# Mutating a nanobody against a RelE/StbE family toxin

The starting design is a 112-residue nanobody that sits along the N-terminal strand and neighboring helices of a type II toxin-antitoxin mRNA interferase toxin, RelE/StbE family, from an Omnitrophica bacterium.

Target: MSYILLRAFVKKFDSYRAIEQKTIVEVIDDIKKYFETNQASHGLRIKKLFGKIYEARINIHLRIAFFRNKDVVKFFCLGNHSDIQRCLKSFRKLLK

Starting nanobody: EVQLVESGGGLVQAGGSLRLSCVASGITVSLYSLAWYRQPPGNERDWVATIHRFGTDYADSVKGRFTVSRDNAKNTLYLQMNSLEPEDTATYYCWDYDNEIWGQGTLVTVSS

The predicted pose of the binder on its target:
């Protein structure tokens, strides 16, 4: 299982404070565990948006968008609802 | 323009070690998710390892023997290969997930 962090995700991640960064990493680890075990941890909320695009909600202001295909997971967007919508428009290549 | 240039390949005896380099231009290696792939003679490219912001991931066949690292000052990605086996014989490629760019490859031959 390959887990890739695309550049747009990393840029957004680096813009957060250390406390938010820790929470984001914890949720990424929970997502990895979910795909490796088929067991979601408490509080992990993963929603399919469309195609192979998923969203994990960290809190009311913070979400992760990722792509899953077979053995590949790409984290490509991070932020609030508006950030995710903007990012989805830019990453339409992942839908193909 | 993004370019990846691999080097460091060669002939090595089984049990030996080799370090490959991937020099990047047009991207900053510390900010991108990059991978090593390999193509054994007559076969398809196989994933070897990925390095990203939070760490590294390895294929099961290389865990404990191969280590990915990077030198931000030289904008270079490394693959340290230890305990080499004849099955590790392949052309090794560097890959950029964002730009979907391959390097030219560097040949590693492991003799028994």
């Amino acid at each position: 299982m390959s887990y890739i962090l695309l550049r747009a995700f990393v840029k957004k991640f680096d813009s957060y404070r250390a406390i938010e960064q820790k929470t984001i990493v914890e949720v990424i680890d929970d997502i990895k565990k979910y795909f490796e075990t088929n067991q979601a941890s408490h509080g992990l909320r993963i929603k399919k948006l469309f195609g192979k695009i998923y969203e994990a909600r960290i809190n009311i202001h913070l979400r992760i968008a990722f792509f899953r295909n077979k053995d590949v997971v790409k984290f490509f967007c991070l932020g609030n609802h508006s950030d995710i919508q903007r990012c989805l428009k830019s990453f339409r290549k992942l839908l193909k | 323009e993004v370019q990846l240039v691999e080097s460091g390949g060669g002939l090595v005896q089984a049990g030996g070690s080799l370090r490959l380099s991937c020099v990047a231009s047009g991207i900053t290696v510390s900010l991108y998710s990059l991978a090593w792939y390999r193509q054994p003679p007559g076969n398809e490219r196989d994933w070897v390892a990925t390095i990203h912001r939070f760490g590294t991931d390895y294929a099961d066949s290389v865990k404990g023997r191969f280590t990915v690292s990077r030198d931000n000052a030289k904008n270079t990605l490394y693959l340290q290969m230890n305990s080499l086996e004849p099955e590790d014989t392949a052309t090794y490629y560097c890959w950029d997930y964002d730009n979907e760019i391959w390097g030219q490859g560097t040949l590693v031959t492991v003799s028994s």

Numbering is sequential along each chain, with no antibody scheme. The nanobody's CDR1 and CDR3 meet target residues I4 through R7, while CDR2 reaches across target L5 to the helices. Nothing here has been made or assayed, so all structures and outcomes are computed. Every mutation is in the nanobody, and each step is compared with the current lead, initially the starting design.

## Step 1: R53P

R53->P replaces a CDR2 arginine that lies against target V10 and F13 and forms a salt bridge with target D14. Predicted affinity is far lower, and no reliable pose emerges. Proline removes the charge and constrains the loop, and either could matter.

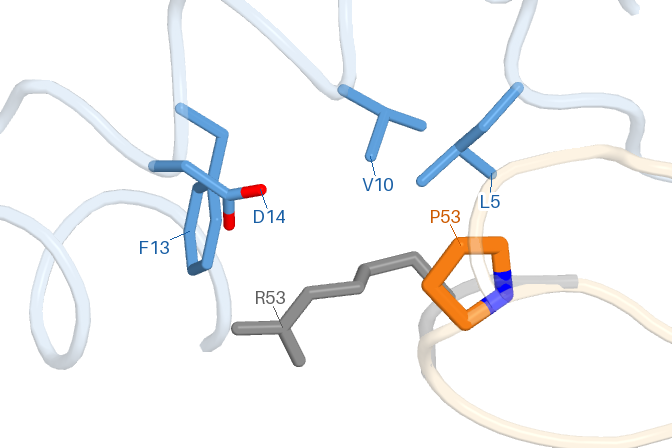
R53->P near target V10, F13 and D14, with the old side chain gray, the new one orange and target residues blue. The close-ups each come from a single predicted structure, whose polar contacts are dashed; the text follows the consensus of the predictions, so the two can differ.

## Step 2: Y97W

Y97->W enlarges a CDR3 aromatic resting on target I4. The mutation is predicted to be tolerated, with no clear gain, and is not kept. Tryptophan also reaches target V72 and K74, while nanobody F54 loses target F9.

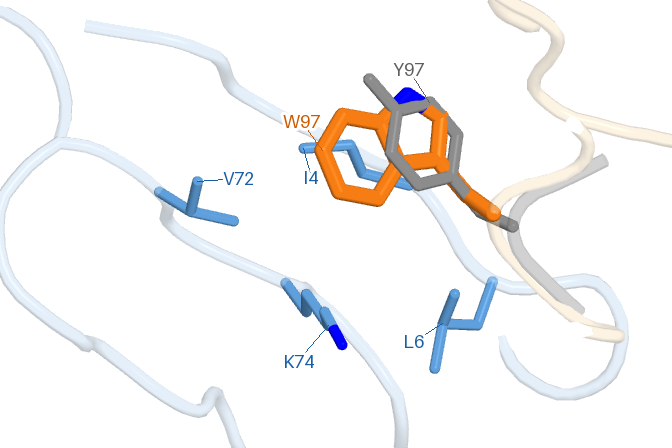
Y97->W beside target I4, V72 and K74.

## Step 3: F54Y + D57G

F54->Y + D57->G changes two CDR2 residues. F54 nestles among target L5, F9, F13, V25 and I28, while D57 only grazes target Y3 and K32. The pair is expected to hurt badly, leaving the pose uncertain. A hydroxyl may suit that greasy pocket poorly, though the glycine could also be responsible.

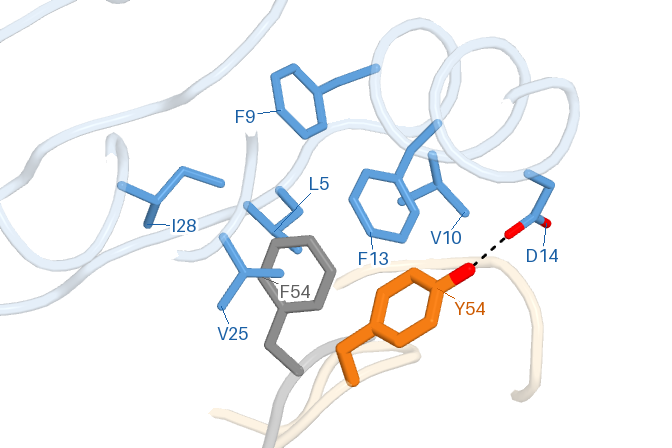
F54->Y among target L5, F9, F13, V25 and I28.

## Step 4: Y32I + R53L

Y32->I + R53->L swaps the CDR1 tyrosine on target R7 and the arginine paired with target D14. This is computed to be very unfavorable, with no dependable pose. Leucine cannot make the salt bridge, a plausible cause that is not separated from the tyrosine's loss.

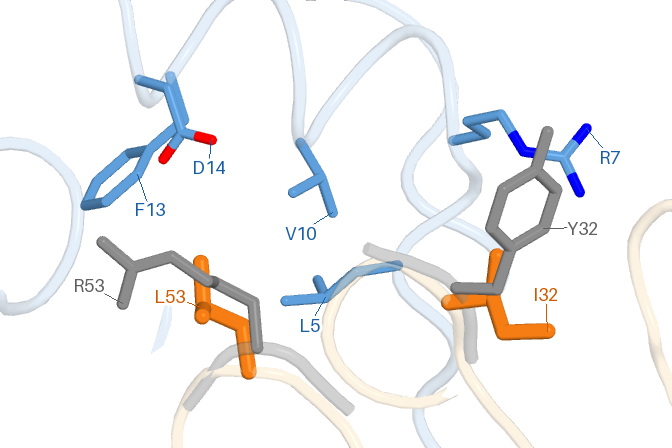
Y32->I + R53->L near target R7, V10 and D14.

## Step 5: L31Y + Y32R

L31->Y + Y32->R changes both CDR1 residues touching target R7. The combination is predicted to be severely damaging, and no convincing complex forms. Arginine at 32 might repel target R7, but neither mutation is isolated.

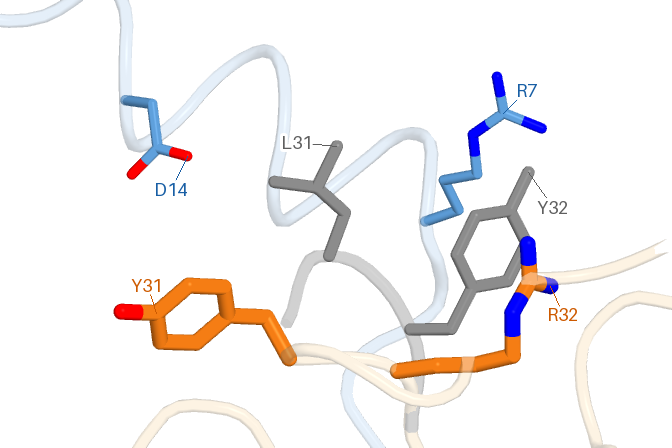
L31->Y + Y32->R near target R7 and D14.

## Step 6: H52N

H52->N alters a CDR2 histidine lying on target L5. Predicted affinity is higher, and this becomes the current lead.

Asparagine keeps that contact and hydrogen-bonds to the target Y3 backbone. Nanobody D57 also bonds to that backbone, T50 bonds to target S2, and S33 gains target I4, while R53 and F54 lose target F13 and F9, respectively. The smaller amide probably lets CDR2 settle against the strand.

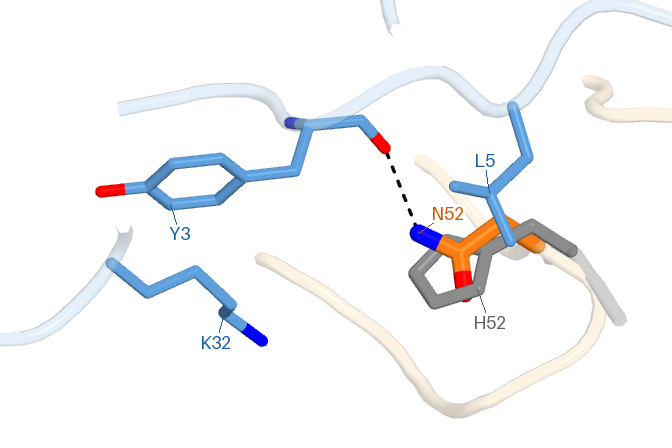
H52->N beside target Y3, L5 and K32.

## Step 7: T50M + D98Y

T50->M + D98->Y replaces the CDR2 threonine bonded to target S2 and a CDR3 aspartate that touches target L6 and R7 and bonds to the R7 backbone. Together they are computed to be strongly unfavorable, with no trustworthy pose. Either larger side chain could disrupt hydrogen bonding along the strand.

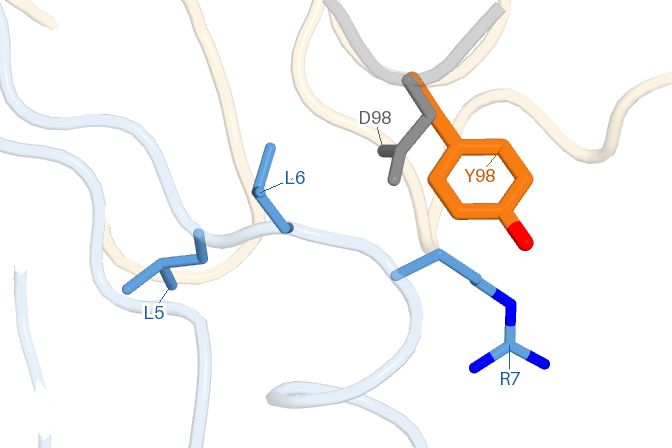
D98->Y, overlaid on the earlier pose, near target L5, L6 and R7.

## Step 8: Y97W + D98E

Y97->W + D98->E changes the neighbors covering target I4, L6 and R7. The pair is predicted to be advantageous, and both mutations carry forward.

W97 spans target S2, I4 and V72, and E98 preserves the aspartate's contacts. Nanobody Y32 and W47 gain hydrogen bonds to target R7 and S2. Nanobody D57 trades its backbone bond for a salt bridge with target K32, and L31 leaves target R7. Tryptophan alone made little difference in step 2, so its benefit may depend on E98 or N52.

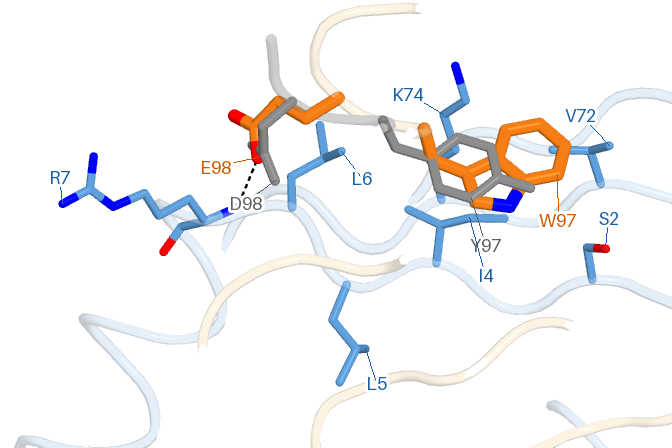
Y97->W + D98->E along target S2, I4, L6, R7 and V72.

## Step 9: W97Y

W97->Y restores tyrosine where tryptophan covers target S2, I4 and V72. The reversal is expected to hurt, so W97 stays. Tyrosine retains target I4 and hydrogen-bonds to S2, but V72 is uncovered and nanobody W47 loses its own bond to target S2. The broader ring seems useful in this background.

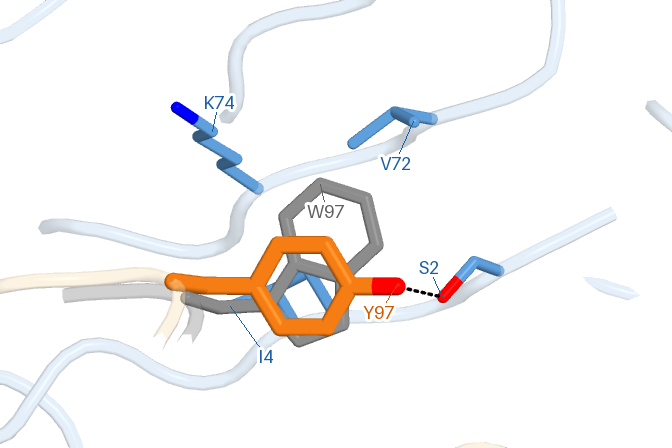
W97->Y beside target S2, I4 and V72.

## Step 10: R53N

R53->N shortens the residue touching target V10 and paired with D14. Predicted affinity drops sharply, and the pose becomes unreliable. Polarity alone apparently cannot replace arginine's reach and charge.

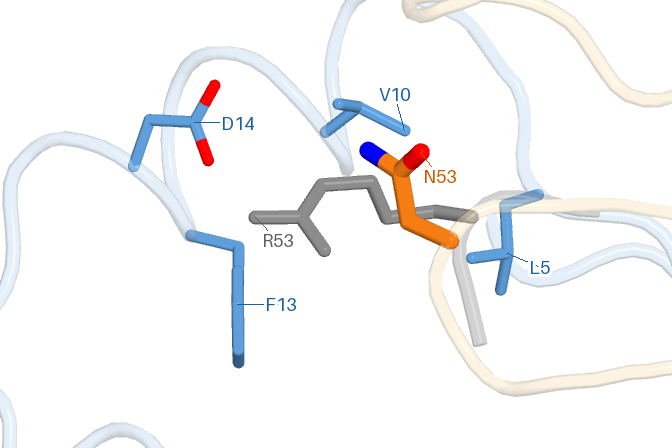
R53->N near target V10, F13 and D14.

## Step 11: S33G

S33->G strips a CDR1 serine that touches target I4 and hydrogen-bonds to the L5 backbone. This is predicted to be highly damaging, with no settled pose. Glycine may sacrifice the close fit or loosen the loop.

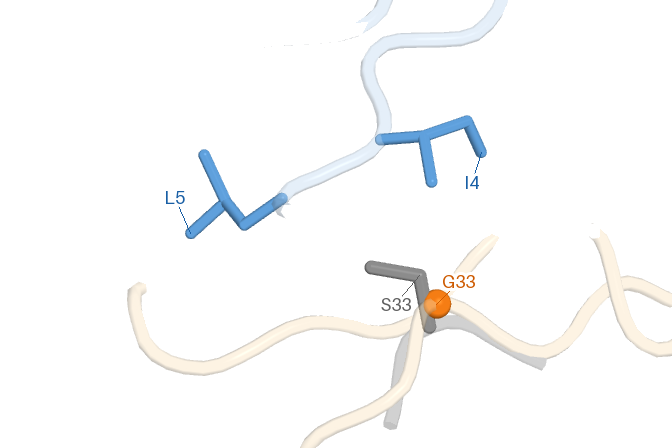
S33->G beside target I4 and L5.

## Step 12: W97F

W97->F puts a smaller ring over target S2, I4 and V72. It is computed to be unfavorable. Only the I4 contact remains, and nanobody W47 again loses its bond to target S2. As with tyrosine, reduced coverage is the likely cost.

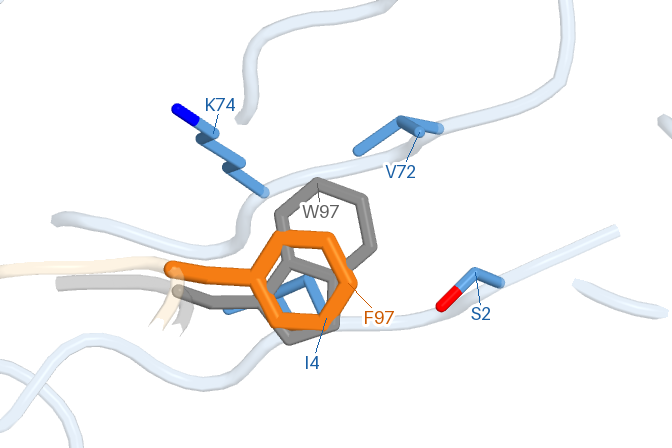
W97->F beside target S2, I4 and V72.

## Step 13: S33F

S33->F adds bulk where serine meets target I4 and the L5 backbone. The mutation is expected to hurt greatly, and no credible pose results. Taken with glycine, this suggests a tight site that needs a small polar side chain.

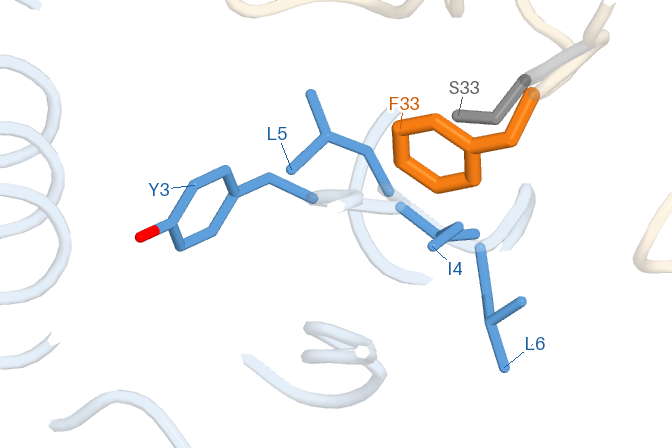
S33->F, overlaid on the earlier pose, against target Y3, I4, L5 and L6.

## Step 14: F54E

F54->E substitutes an acid for the ring among target L5, F13, V25 and I28. Predicted affinity is much lower, with the binding position unresolved. Burying a charge among hydrophobic side chains is probably too costly.

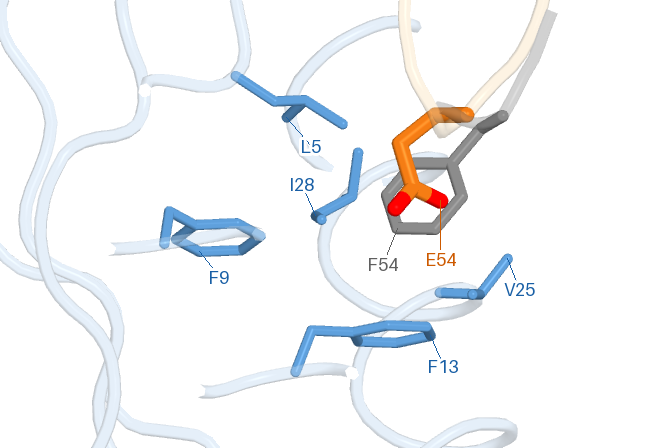
F54->E, overlaid on the earlier pose, among target L5, F13, V25 and I28.

## Step 15: R53Y

R53->Y places an aromatic where arginine meets target V10 and D14. The swap is computed to be very unfavorable.

Tyrosine does contact target V10 and F13 and hydrogen-bond to D14, and nanobody E100 gains a salt bridge with target K74. However, the bridges to target D14 and K32 disappear, along with nanobody Y32's bond to target R7 and W47's contact with target M1. A neutral hydrogen bond seems a poor substitute for the charge pair.

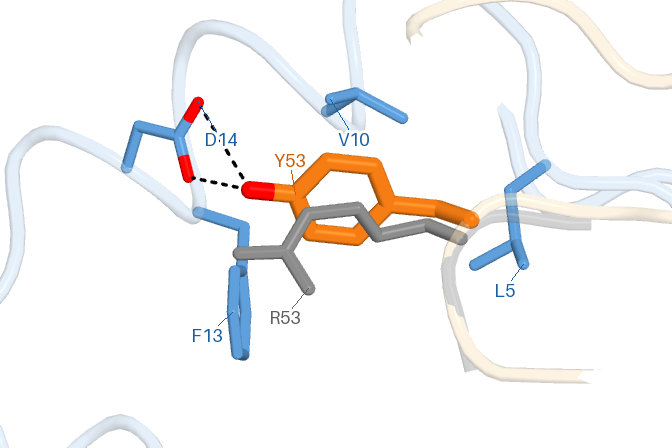
R53->Y near target V10, F13 and D14.

## Step 16: F54I

F54->I puts a branched aliphatic residue into the pocket of target L5, F13, V25 and I28. It is expected to help and joins the current lead.

Isoleucine keeps all four contacts. Nanobody L31 regains target R7 and R53 regains target F13, although Y32 and W47 lose their hydrogen bonds. The pocket appears to need hydrophobicity rather than a ring, but the contacts do not fully explain the gain.

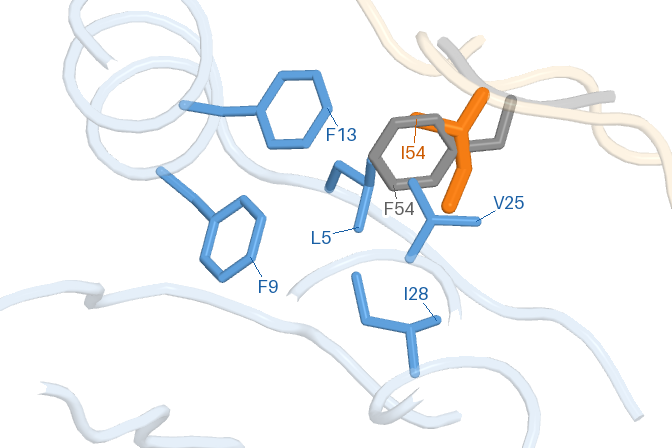
F54->I among target L5, F13, V25 and I28.

## Step 17: L31R

L31->R changes the leucine resting on target R7. This is predicted to be tolerated, leaving the current lead in place. Arginine keeps the contact despite the neighboring like charge, perhaps because its flexible tip can stay solvated.

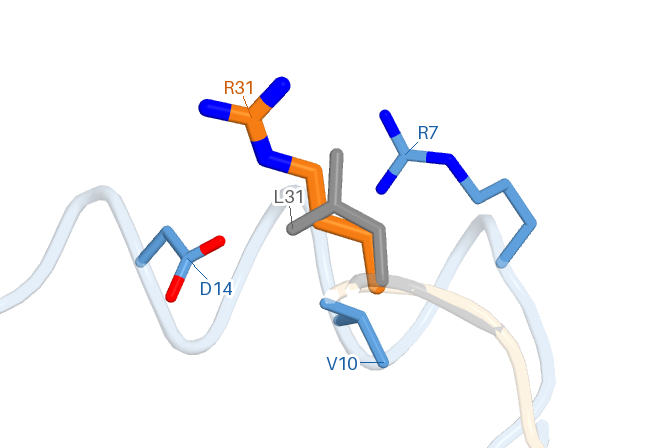
L31->R near target R7, V10 and D14.

## Step 18: S33T + N52R

S33->T + N52->R alters the residues bonded to the target L5 and Y3 backbones, respectively. The pair is predicted to be heavily damaging, and no reliable pose is found. Both add bulk close to the strand, so either could crowd it.

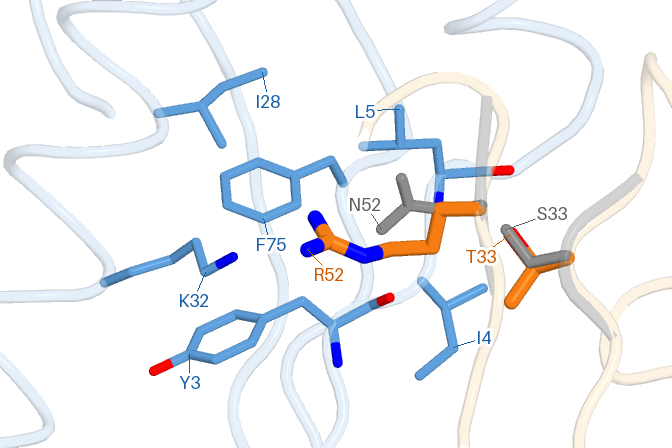
S33->T + N52->R, overlaid on the earlier pose, near target Y3, I4 and L5.

## Step 19: Y32F + R53G

Y32->F + R53->G removes a hydroxyl near target R7 and the side chain spanning target V10, F13 and D14. Predicted affinity falls steeply, with no clear pose. Losing arginine could account for this, given the single mutations at 53, so the effect of F32 is unknown.

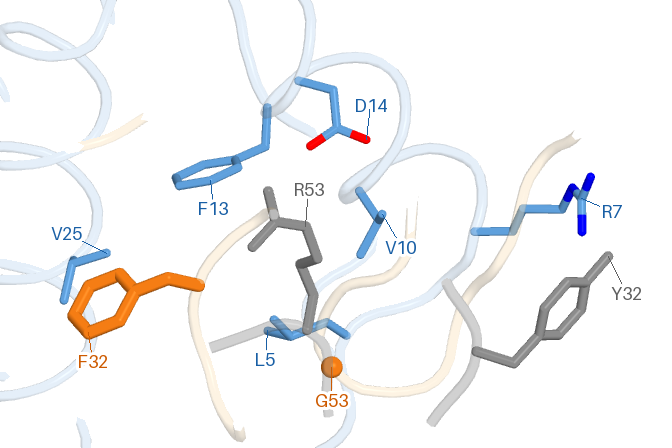
Y32->F + R53->G near target R7, V10, F13 and D14.

## What the target wants

The best design comes from step 16 and carries H52->N + F54->I + Y97->W + D98->E. Its modelled interface is confident, and its predicted affinity is far higher than the starting design's.

Final nanobody: EVQLVESGGGLVQAGGSLRLSCVASGITVSLYSLAWYRQPPGNERDWVATINRIGTDYADSVKGRFTVSRDNAKNTLYLQMNSLEPEDTATYYCWDWENEIWGQGTLVTVSS

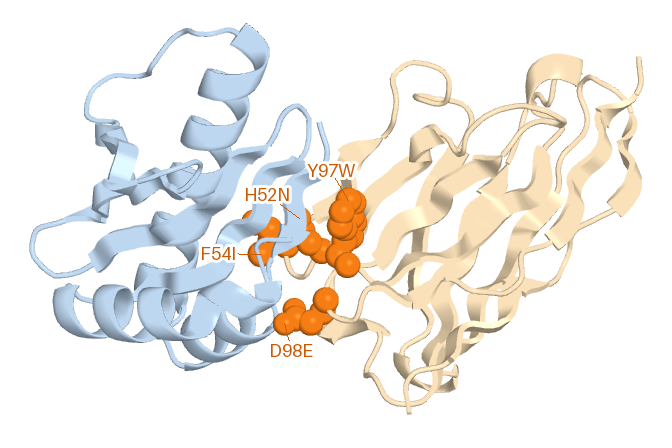
The whole final complex, with the target pale blue, the nanobody pale orange and side chains that differ from the start as orange spheres.

Along the target's N-terminal strand, the predictions favor small polar nanobody residues: S33 at the target L5 backbone and N52 at the Y3 backbone, supported by T50 at target S2. They favor tryptophan at nanobody 97 over target I4 and V72, at least alongside N52 and E98. An acid at 98 maintains the bond to the target R7 backbone, though glutamate's own contribution is not isolated.

On the helices, the predictions favor arginine at nanobody 53 to pair with target D14, and a hydrophobic residue at 54, with isoleucine ahead of phenylalanine, for the pocket of target L5, F13, V25 and I28. Nanobody D57 adds a salt bridge with target K32. Position 31 accepts leucine or arginine, while Y32 is never changed alone.

The changes to avoid, by these predictions, are replacing R53, burying an acid at 54, putting glycine or bulk at 33, and shrinking W97 once its partners are in place.